Client: What is the target, and where does the binder sit on it?

Consultant: It is a rhodanese domain-containing protein from Mucoromycotina. The site spans helices and loops, with hydrophobic patches among charged side chains, many of them acidic.

Client: Here is the target sequence: MSYAAPYIESDQLVTLVRDKTKVPGKDYVVIDVRDKDYYGGNIPGAINVPANQMLDRVNDLIEEYKAVPQVYFHCALSQQRGPKAARIYNEVRHLTGEKDVQKVMVLRGGFEGWHARYHKEKDLIENHVPSVWGIFEEDDQEQDEENPYLAGIPKTE

And here is the starting design, a 65-residue helical minibinder: MLDIDKLNKFQALRLYDYLYYYLYYPDYFKDNPYLQKRFKKLFKKLKKTKDSLEELKKKVEKLFQ

Here is the predicted structure of the unmutated complex.
């Protein structure tokens, strides 16, 4: 039996985060398992459970969020720590007899993917520290040659 | 060119993670255009990506002791 949680994409999760009628921790919960790489910003309303604390905290997390219909795990890139944490959560939840109706998923791309896509929308990043991200950003004005709307703009002087 | 020596510890950590997964797990990024665009621009700032990864690993280990 596999306890691996499926991936979902950031543009699916973002609809919940943008929806002011949805309450993080009640209607859905985002569990961010980053540790030393957590600094610099997080998804609004996410809780931070460093991956090395997951085994110690998993029973409390299951109890606290058992009525929450959707749970999203992620780390920086969701390749190792995030999927592992979700697998632990699923396995312990199954072994403790909890009903298997809660949807437990992994955010593909993690927070790095979220930031890469959504960093220009201030409401989609909590606790943002721009200096941490400056080495990945080009000039704030990207060259417009890759913008199809502006590709036809005349070069006339 | 990106100067690895001038990165603070959080910048170095983040760059290390990006380079590590790009070099050893490139299929993970192929379907994410936002990460691909960010990585494409970052790659233009680094002349030797593998040497940069080893340099970043040592820097992160030192700074997070």
């Amino acid at each position: 039996m596999s306890y691996a949680a499926p991936y979902i994409e950031s543009d699916q999760l973002v609809t919940l985060v943008r929806d002011k009628t949805k309450v993080p921790g009640k209607d859905y919960v985002v569990i961010d398992v980053r540790d030393k790489d957590y600094y610099g910003g997080n998804i609004p309303g996410a809780i931070n459970v460093p991956a090395n604390q997951m085994l110690d905290r998993v029973n409390d997390l299951i109890e606290e969020y058992k009525a929450v219909p959707q749970v999203y795990f992620h780390c920086a890139l969701s390749q190792q720590r995030g999927p592992k944490a979700a697998r632990i959560y699923n396995e312990v939840r199954h072994l403790t007899g909890e009903k298997d109706v809660q949807k437990v998923m992994v955010l593909r791309g993690g927070f790095e993917g979220w930031h890469a896509r959504y960093h220009k929308e201030k409401d989609l990043i909590e606790n943002h520290v721009p200096s941490v991200w400056g080495i990945f950003e080009e000039d704030d004005q990207e060259q417009d040659e890759e913008n199809p709307y502006l590709a036809g703009i005349p070069k006339t002087e | 060119m990106l100067d690895i020596d001038k990165l603070n510890k959080f910048q170095a950590l983040r760059l290390y993670d990006y380079l590590y997964y790009y070099l050893y797990y490139p299929d993970y990024f192929k379907d994410n255009p936002y990460l691909q665009k960010r990585f494409k621009k970052l790659f233009k700032k680094l002349k030797k990506t593998k040497d940069s990864l080893e340099e970043l690993k040592k820097k992160v280990e030192k700074l997070f002791q």

Consultant: However plausible they seem, all the structures and binding effects here are computed, not measured.

Client: The first trial is Y28N+F64E. Binder Y28, in helix 2, rests against target Q79, and F64, in helix 4, against target K36. Does the variant bind more tightly or more loosely?

Consultant: Far more loosely, by prediction. It cannot be placed reliably on the target, so there are no new contacts to interpret. Replacing two aromatic rings with polar groups may cost packing or disturb the binder's fold. The starting design stays.

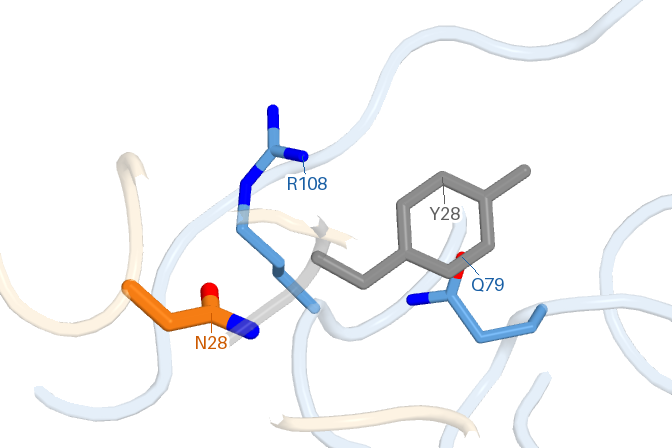
Y28N laid onto the earlier pose near Q79 and R108, with the old side chain gray, the new one orange and target residues blue. Each close-up shows one of several predicted models, with close polar atoms joined by dashes; only those that persist from model to model count as bonds in the text.

Client: Binder Y21, in helix 1, touches target L77 and Q79, while L42, in helix 3, touches target F136. Would you expect Y21E+L42K to destabilise the complex?

Consultant: Yes, it is predicted to be less stable. Both positions keep their partners and K42 adds a hydrogen bond to the target's I135 backbone, but the binder shifts and its K45 loses a bond to the target's E137 backbone. Charges probably suit these hydrophobic neighbours poorly, though either mutation could be responsible.

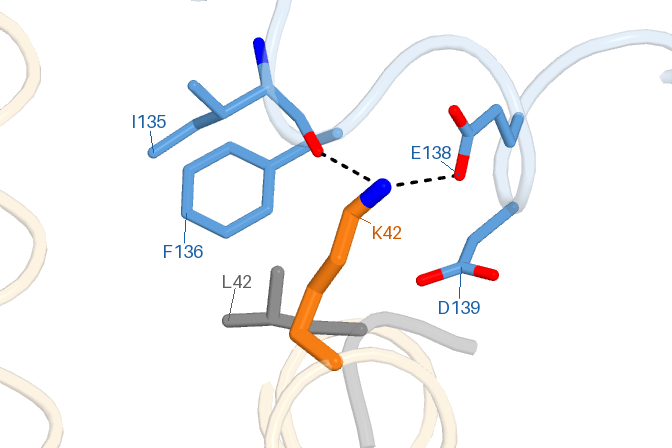
L42K beside target I135, F136 and E138.

Client: In helix 3, binder Y34 lies on target A116 and R117, and L35 on target E112, G113 and A116. Does Y34Q+L35Y strengthen, weaken or preserve binding?

Consultant: It weakens it greatly, by this estimate. Q34 keeps only R117, while Y35 reaches target L77 and bonds to the backbone at G109 and G113. The binder moves, and its Y18 loses a hydrogen bond to target E112. Tyrosine may be too bulky at 35, but the lost ring at 34 could also matter.

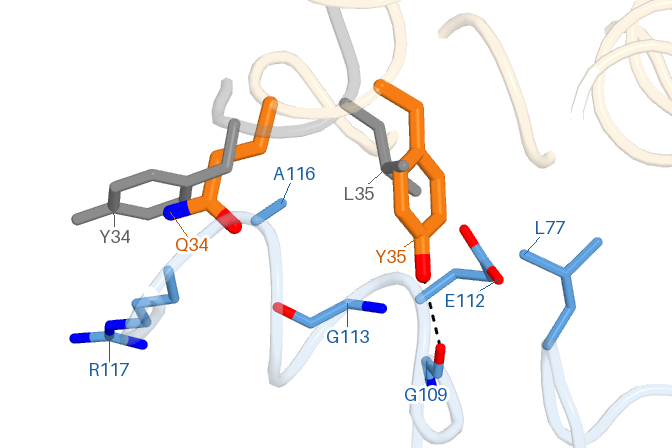
Y34Q+L35Y near target G109, G113, A116 and R117, with the old binder laid onto the new pose.

Client: Take that same leucine, over target E112, G113 and A116. Does L35I bind more tightly than the best design so far?

Consultant: No, about as tightly, in the model. I35 keeps G113 and A116 but leaves E112 as the binder shifts. Similar size and hydrophobicity seem sufficient here, and the mutation is not kept.

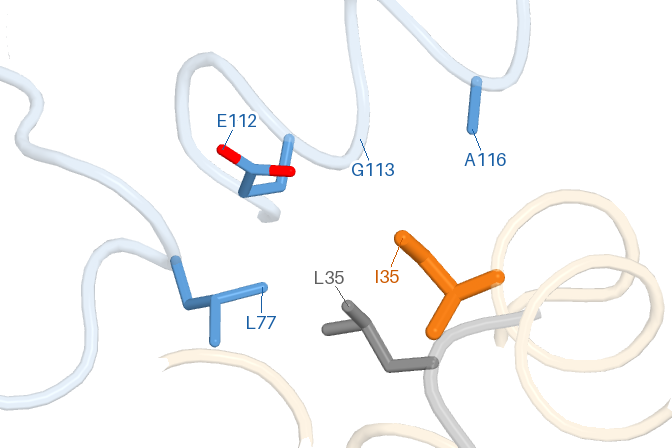
L35I among target L77, E112, G113 and A116.

Client: Binder R14, in helix 1, forms a salt bridge with target E112, bonds to the D37 backbone and lies against V132, W133 and F136. Binder Y28 touches target Q79. Does R14V+Y28H push affinity up or down?

Consultant: Neither direction, the prediction suggests. V14 contacts target W133, I135 and F136, and H28 hydrogen-bonds to Q79. Hydrophobic contact may be much of what position 14 contributes, or the histidine may offset the lost salt bridge.

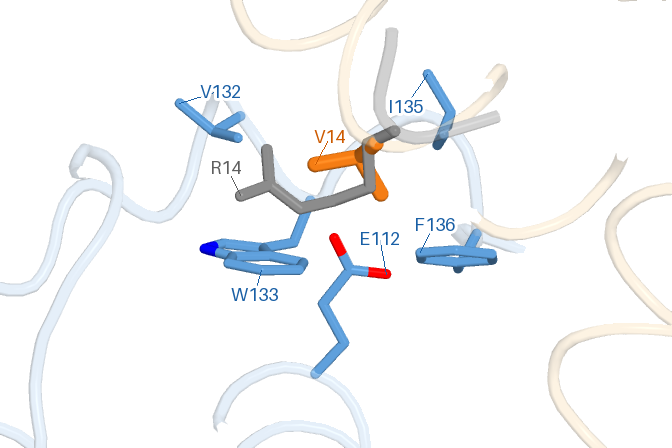
R14V near target E112, W133, I135 and F136, with the old binder laid onto the new pose.

Client: Binder Q11, in helix 1, bonds to the target's S131 backbone and sits against V132 and I135. How does Q11K alter the interaction?

Consultant: The predicted interaction is diminished. K11 only grazes those residues. Glutamine's neutral amide probably fits this stretch of backbone in a way the longer, charged lysine cannot.

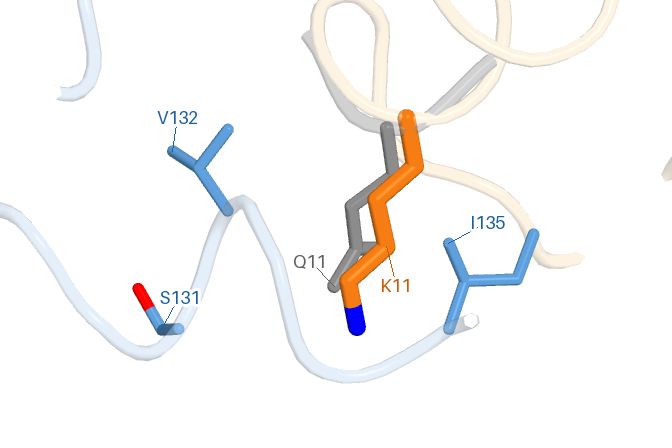
Q11K beside target S131, V132 and I135.

Client: Binder L15, in helix 1, hardly reaches target I135. R38, in helix 3, hydrogen-bonds to target H115 and touches A116 and F136. Is L15F+R38L a tighter or a looser binder?

Consultant: Much looser, as modelled. F15 gains contact with I135 and F136, but L38 retains only F136, and the binder repositions. Losing arginine's reach and hydrogen bond is a plausible cause, as is crowding by the new ring.

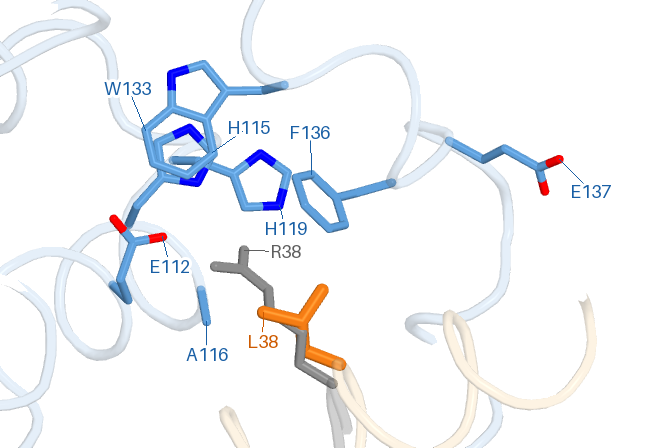
R38L near target H115, A116 and F136.

Client: Would R38P, replacing only that arginine and its bond to target H115, destabilise the complex?

Consultant: Yes, that is the prediction. P38 touches target A116 and F136 but not H115, and the pose changes. This supports a role for the arginine, although proline may also distort helix 3.

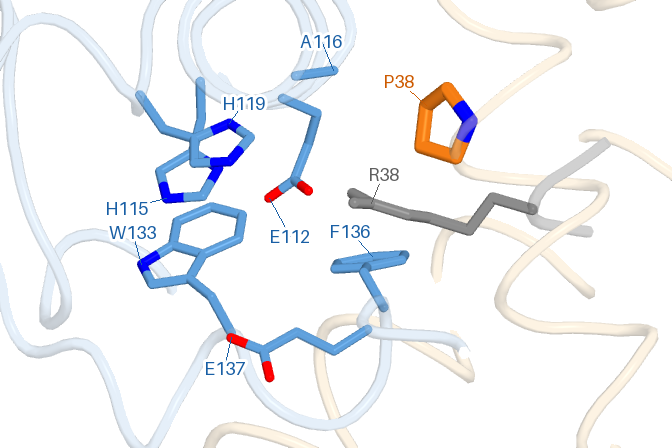
R38P near target H115, A116 and F136.

Client: What is your estimate for Y34W, where the binder's tyrosine covers target A116 and R117?

Consultant: Binding is preserved, by this estimate. W34 covers the same residues, so there seems to be room for a larger ring but no reward for it.

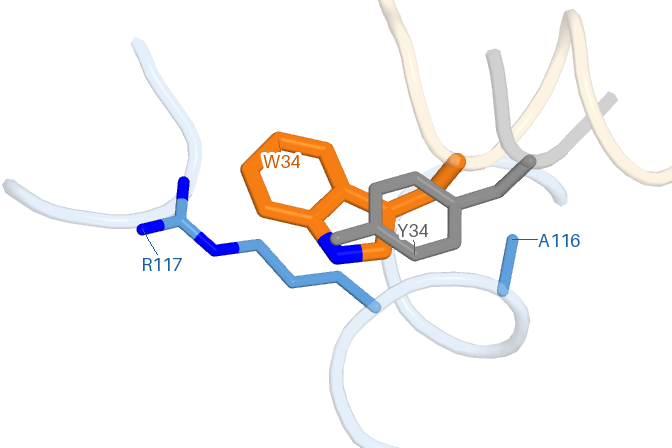
Y34W beside target A116 and R117.

Client: Binder D17, in helix 1, sits near another negative charge, target D37. Does D17L bind more tightly?

Consultant: No, its computed binding is about the same. In a shifted pose, L17 only brushes target D37, A76, L77 and E112. Removing the repulsion apparently achieves little when the replacement finds nothing to hold.

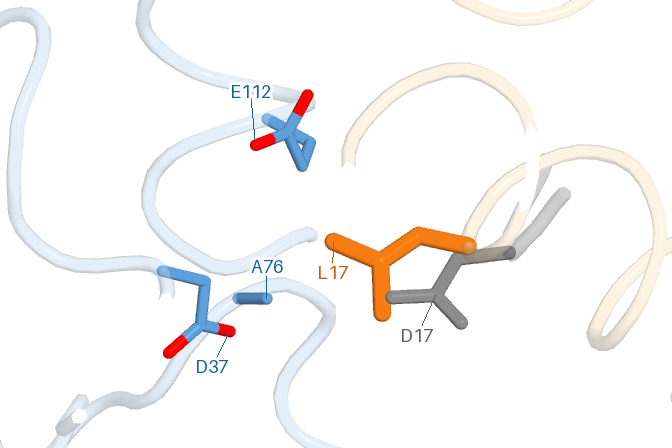
D17L near target D37, A76 and E112, with the old binder laid onto the new pose.

Client: In helix 1, binder F10 touches target Y39 and V132, Q11 bonds to the target's S131 backbone, and R14 pairs with target E112. Which way does F10Y+Q11Y+R14M push affinity?

Consultant: Down, by prediction. The backbone of Y10 bonds to Y39, Y11 moves to target G134 and I135, and M14 keeps hydrophobic contacts without the salt bridge. The binder also shifts. Given Q11K, I suspect the loss of glutamine, but this trial cannot separate the mutations.

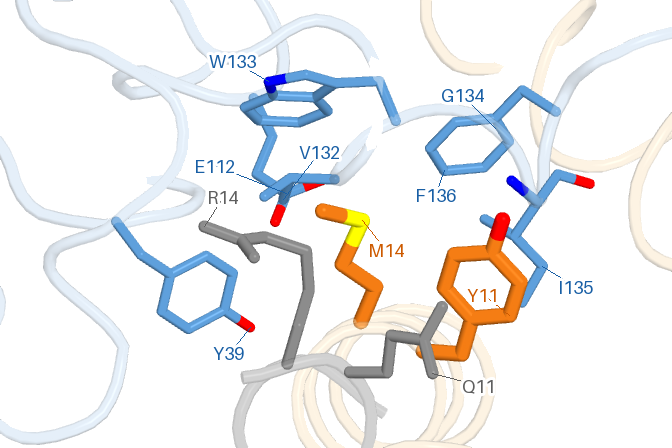
Q11Y+R14M near target E112, V132, W133, I135 and F136.

Client: Binder Y18, in helix 1, hydrogen-bonds to target E112 and leans on F136. What does Y18L do to the interaction?

Consultant: It leaves the modelled interaction essentially unaltered. L18 touches both residues in a shifted pose, which suggests the hydroxyl is dispensable. The starting design is still the best design so far.

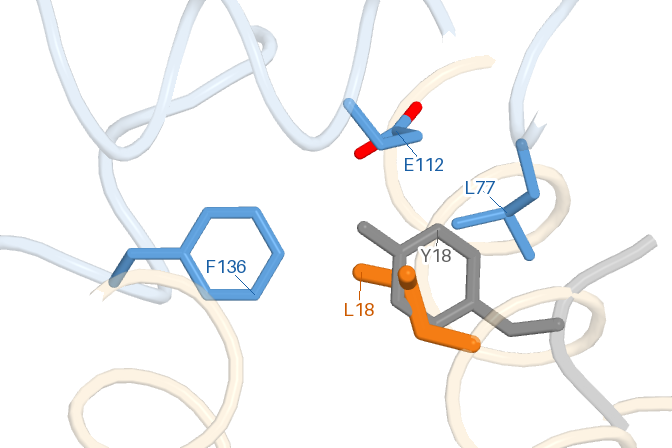
Y18L among target L77, E112 and F136.

Client: Binder D31, in helix 2, has no lasting contact with the target. Does D31R bind more tightly or more loosely?

Consultant: More tightly, by prediction, and it is carried forward. The contacts do not explain why: R31 lies near target R108, a like charge. Binder Y28 gains a bond to the target's L77 backbone, but that also appears in variants that bring no gain.

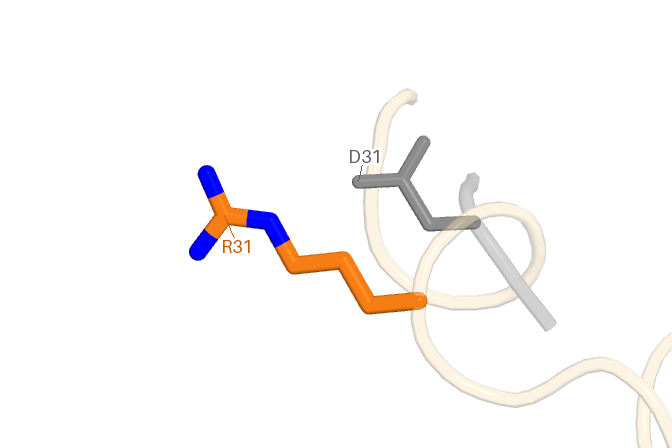
D31R, with no target residue close enough to be drawn.

Client: With R31 in place, binder L35 rests on target E112 and G113. Would you expect L35I to destabilise this complex?

Consultant: Yes, here it is predicted to, so leucine stays. I35 touches the same residues, leaving no clear explanation in its contacts. A mutation that is neutral in one design can evidently be costly in a close relative.

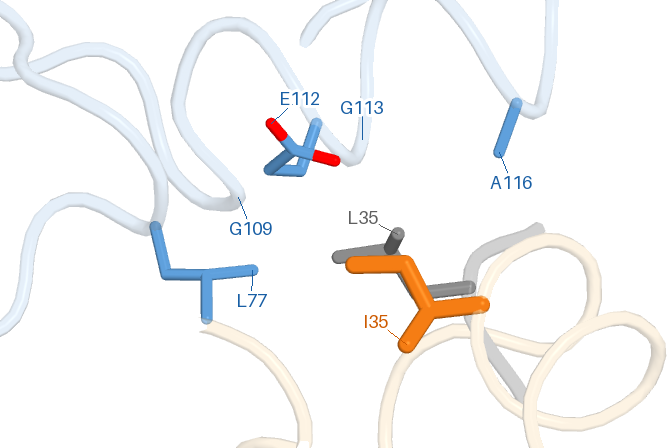
L35I near target G109, E112 and G113.

Client: Binder Y28 now bonds to the target's L77 backbone and touches L77 and Q79, while Y34 lies on target A116 and R117. Does Y28F+Y34H strengthen, weaken or preserve binding?

Consultant: It strengthens it, by this estimate, and both mutations join the best design so far. F28 keeps its packing without the hydroxyl. H34 keeps both partners and adds a hydrogen bond to R117. A plain ring may suit L77, and histidine can accept a bond from arginine, but neither effect is isolated.

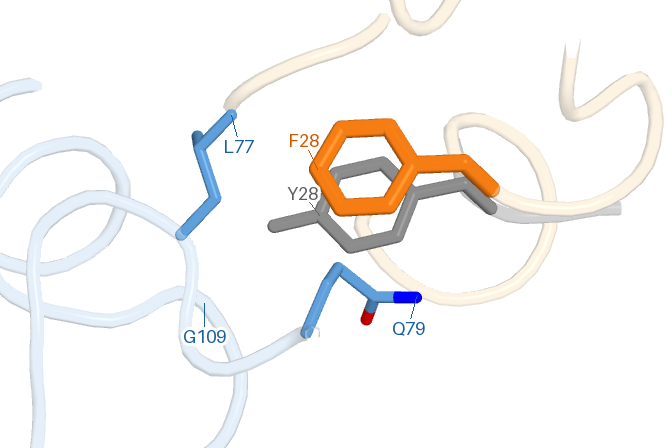
Y28F beside target L77, Q79 and G109.

Client: Binder R14 still pairs with target E112 while close to the target's positive R34, and D17 faces target D37. Binder K41, in helix 3, pairs with target E138. Does R14I+D17R+K41R bind more tightly than the best design so far?

Consultant: Yes, it is predicted to, and all three are kept. I14 fits against target E112, W133 and F136. R17 forms a salt bridge with D37, despite nearby target R81, and R41 forms one with target D144 while still touching E138. Since D17L is neutral, creating attraction may matter more than removing repulsion, but the gain belongs to the set.

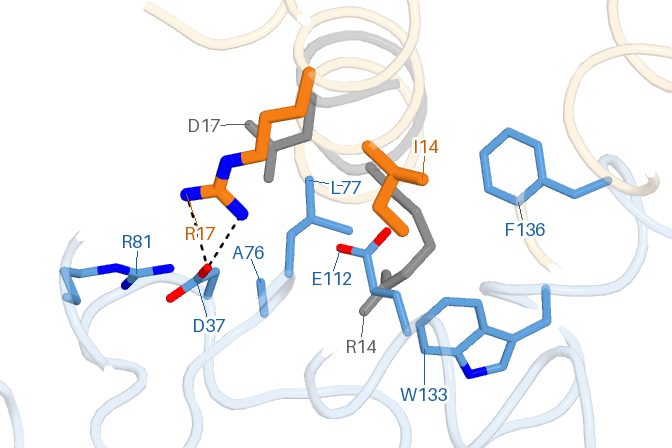
R14I+D17R among target D37, R81, E112, W133 and F136.

Client: Binder Y22, in helix 1, makes no consistent target contact. In helix 3, L35 sits on target E112 and G113, and K40 skims target E146, L150 and A151. Does Y22I+L35I+K40L move affinity up or down?

Consultant: Neither, as computed, so it is not adopted. I35 adds target G109, while I22 and L40 have no stable partners on the target. Little changes at the interface, which may explain the result.

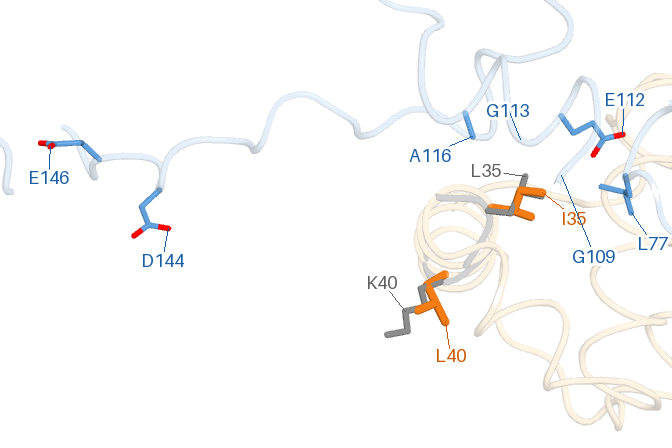
L35I+K40L near target G109, E112, G113 and E146.

Client: Which design is best overall?

Consultant: The one carrying R14I+D17R+Y28F+D31R+Y34H+K41R. It is predicted to bind far better than the start, with a confidently modelled interface.

Its sequence is: MLDIDKLNKFQALILYRYLYYYLYYPDFFKRNPHLQKRFKRLFKKLKKTKDSLEELKKKVEKLFQ

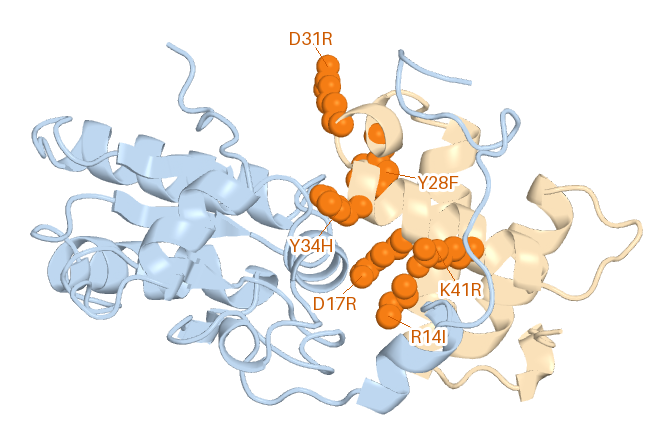
The final complex, with the target pale blue, the binder pale orange and side chains that differ from the start as orange spheres.

Client: So what does this target want from a binder?

Consultant: The predictions favor hydrophobic cover for two patches. Binder I14 and L42 meet the patch around target W133 and F136, and the rings of binder Y21 and F28 meet target L77 and Q79. Along the target helix from E112 to R117, they favor leucine at binder position 35, where isoleucine is at best equal, and a ring at 34, with histidine adding a hydrogen bond.

Around that packing, they favor well-matched polar groups: binder Q11 for the target's S131 backbone, R38 for target H115, and arginines at 17 and 41 for target D37 and D144, though those two are only assessed together with I14. Binder R31 is favored too, for unclear reasons.

They argue against lysine at 11 and proline at 38. With less certainty, because the mutations come in pairs, they also discourage charges at 21 and 42, a bulky ring at 35, leucine at 38, and trading the rings at 28 and 64 for small or charged polar groups. Extra hydrogen bonds alone are a poor guide, since several variants gain them and are still predicted to bind more weakly.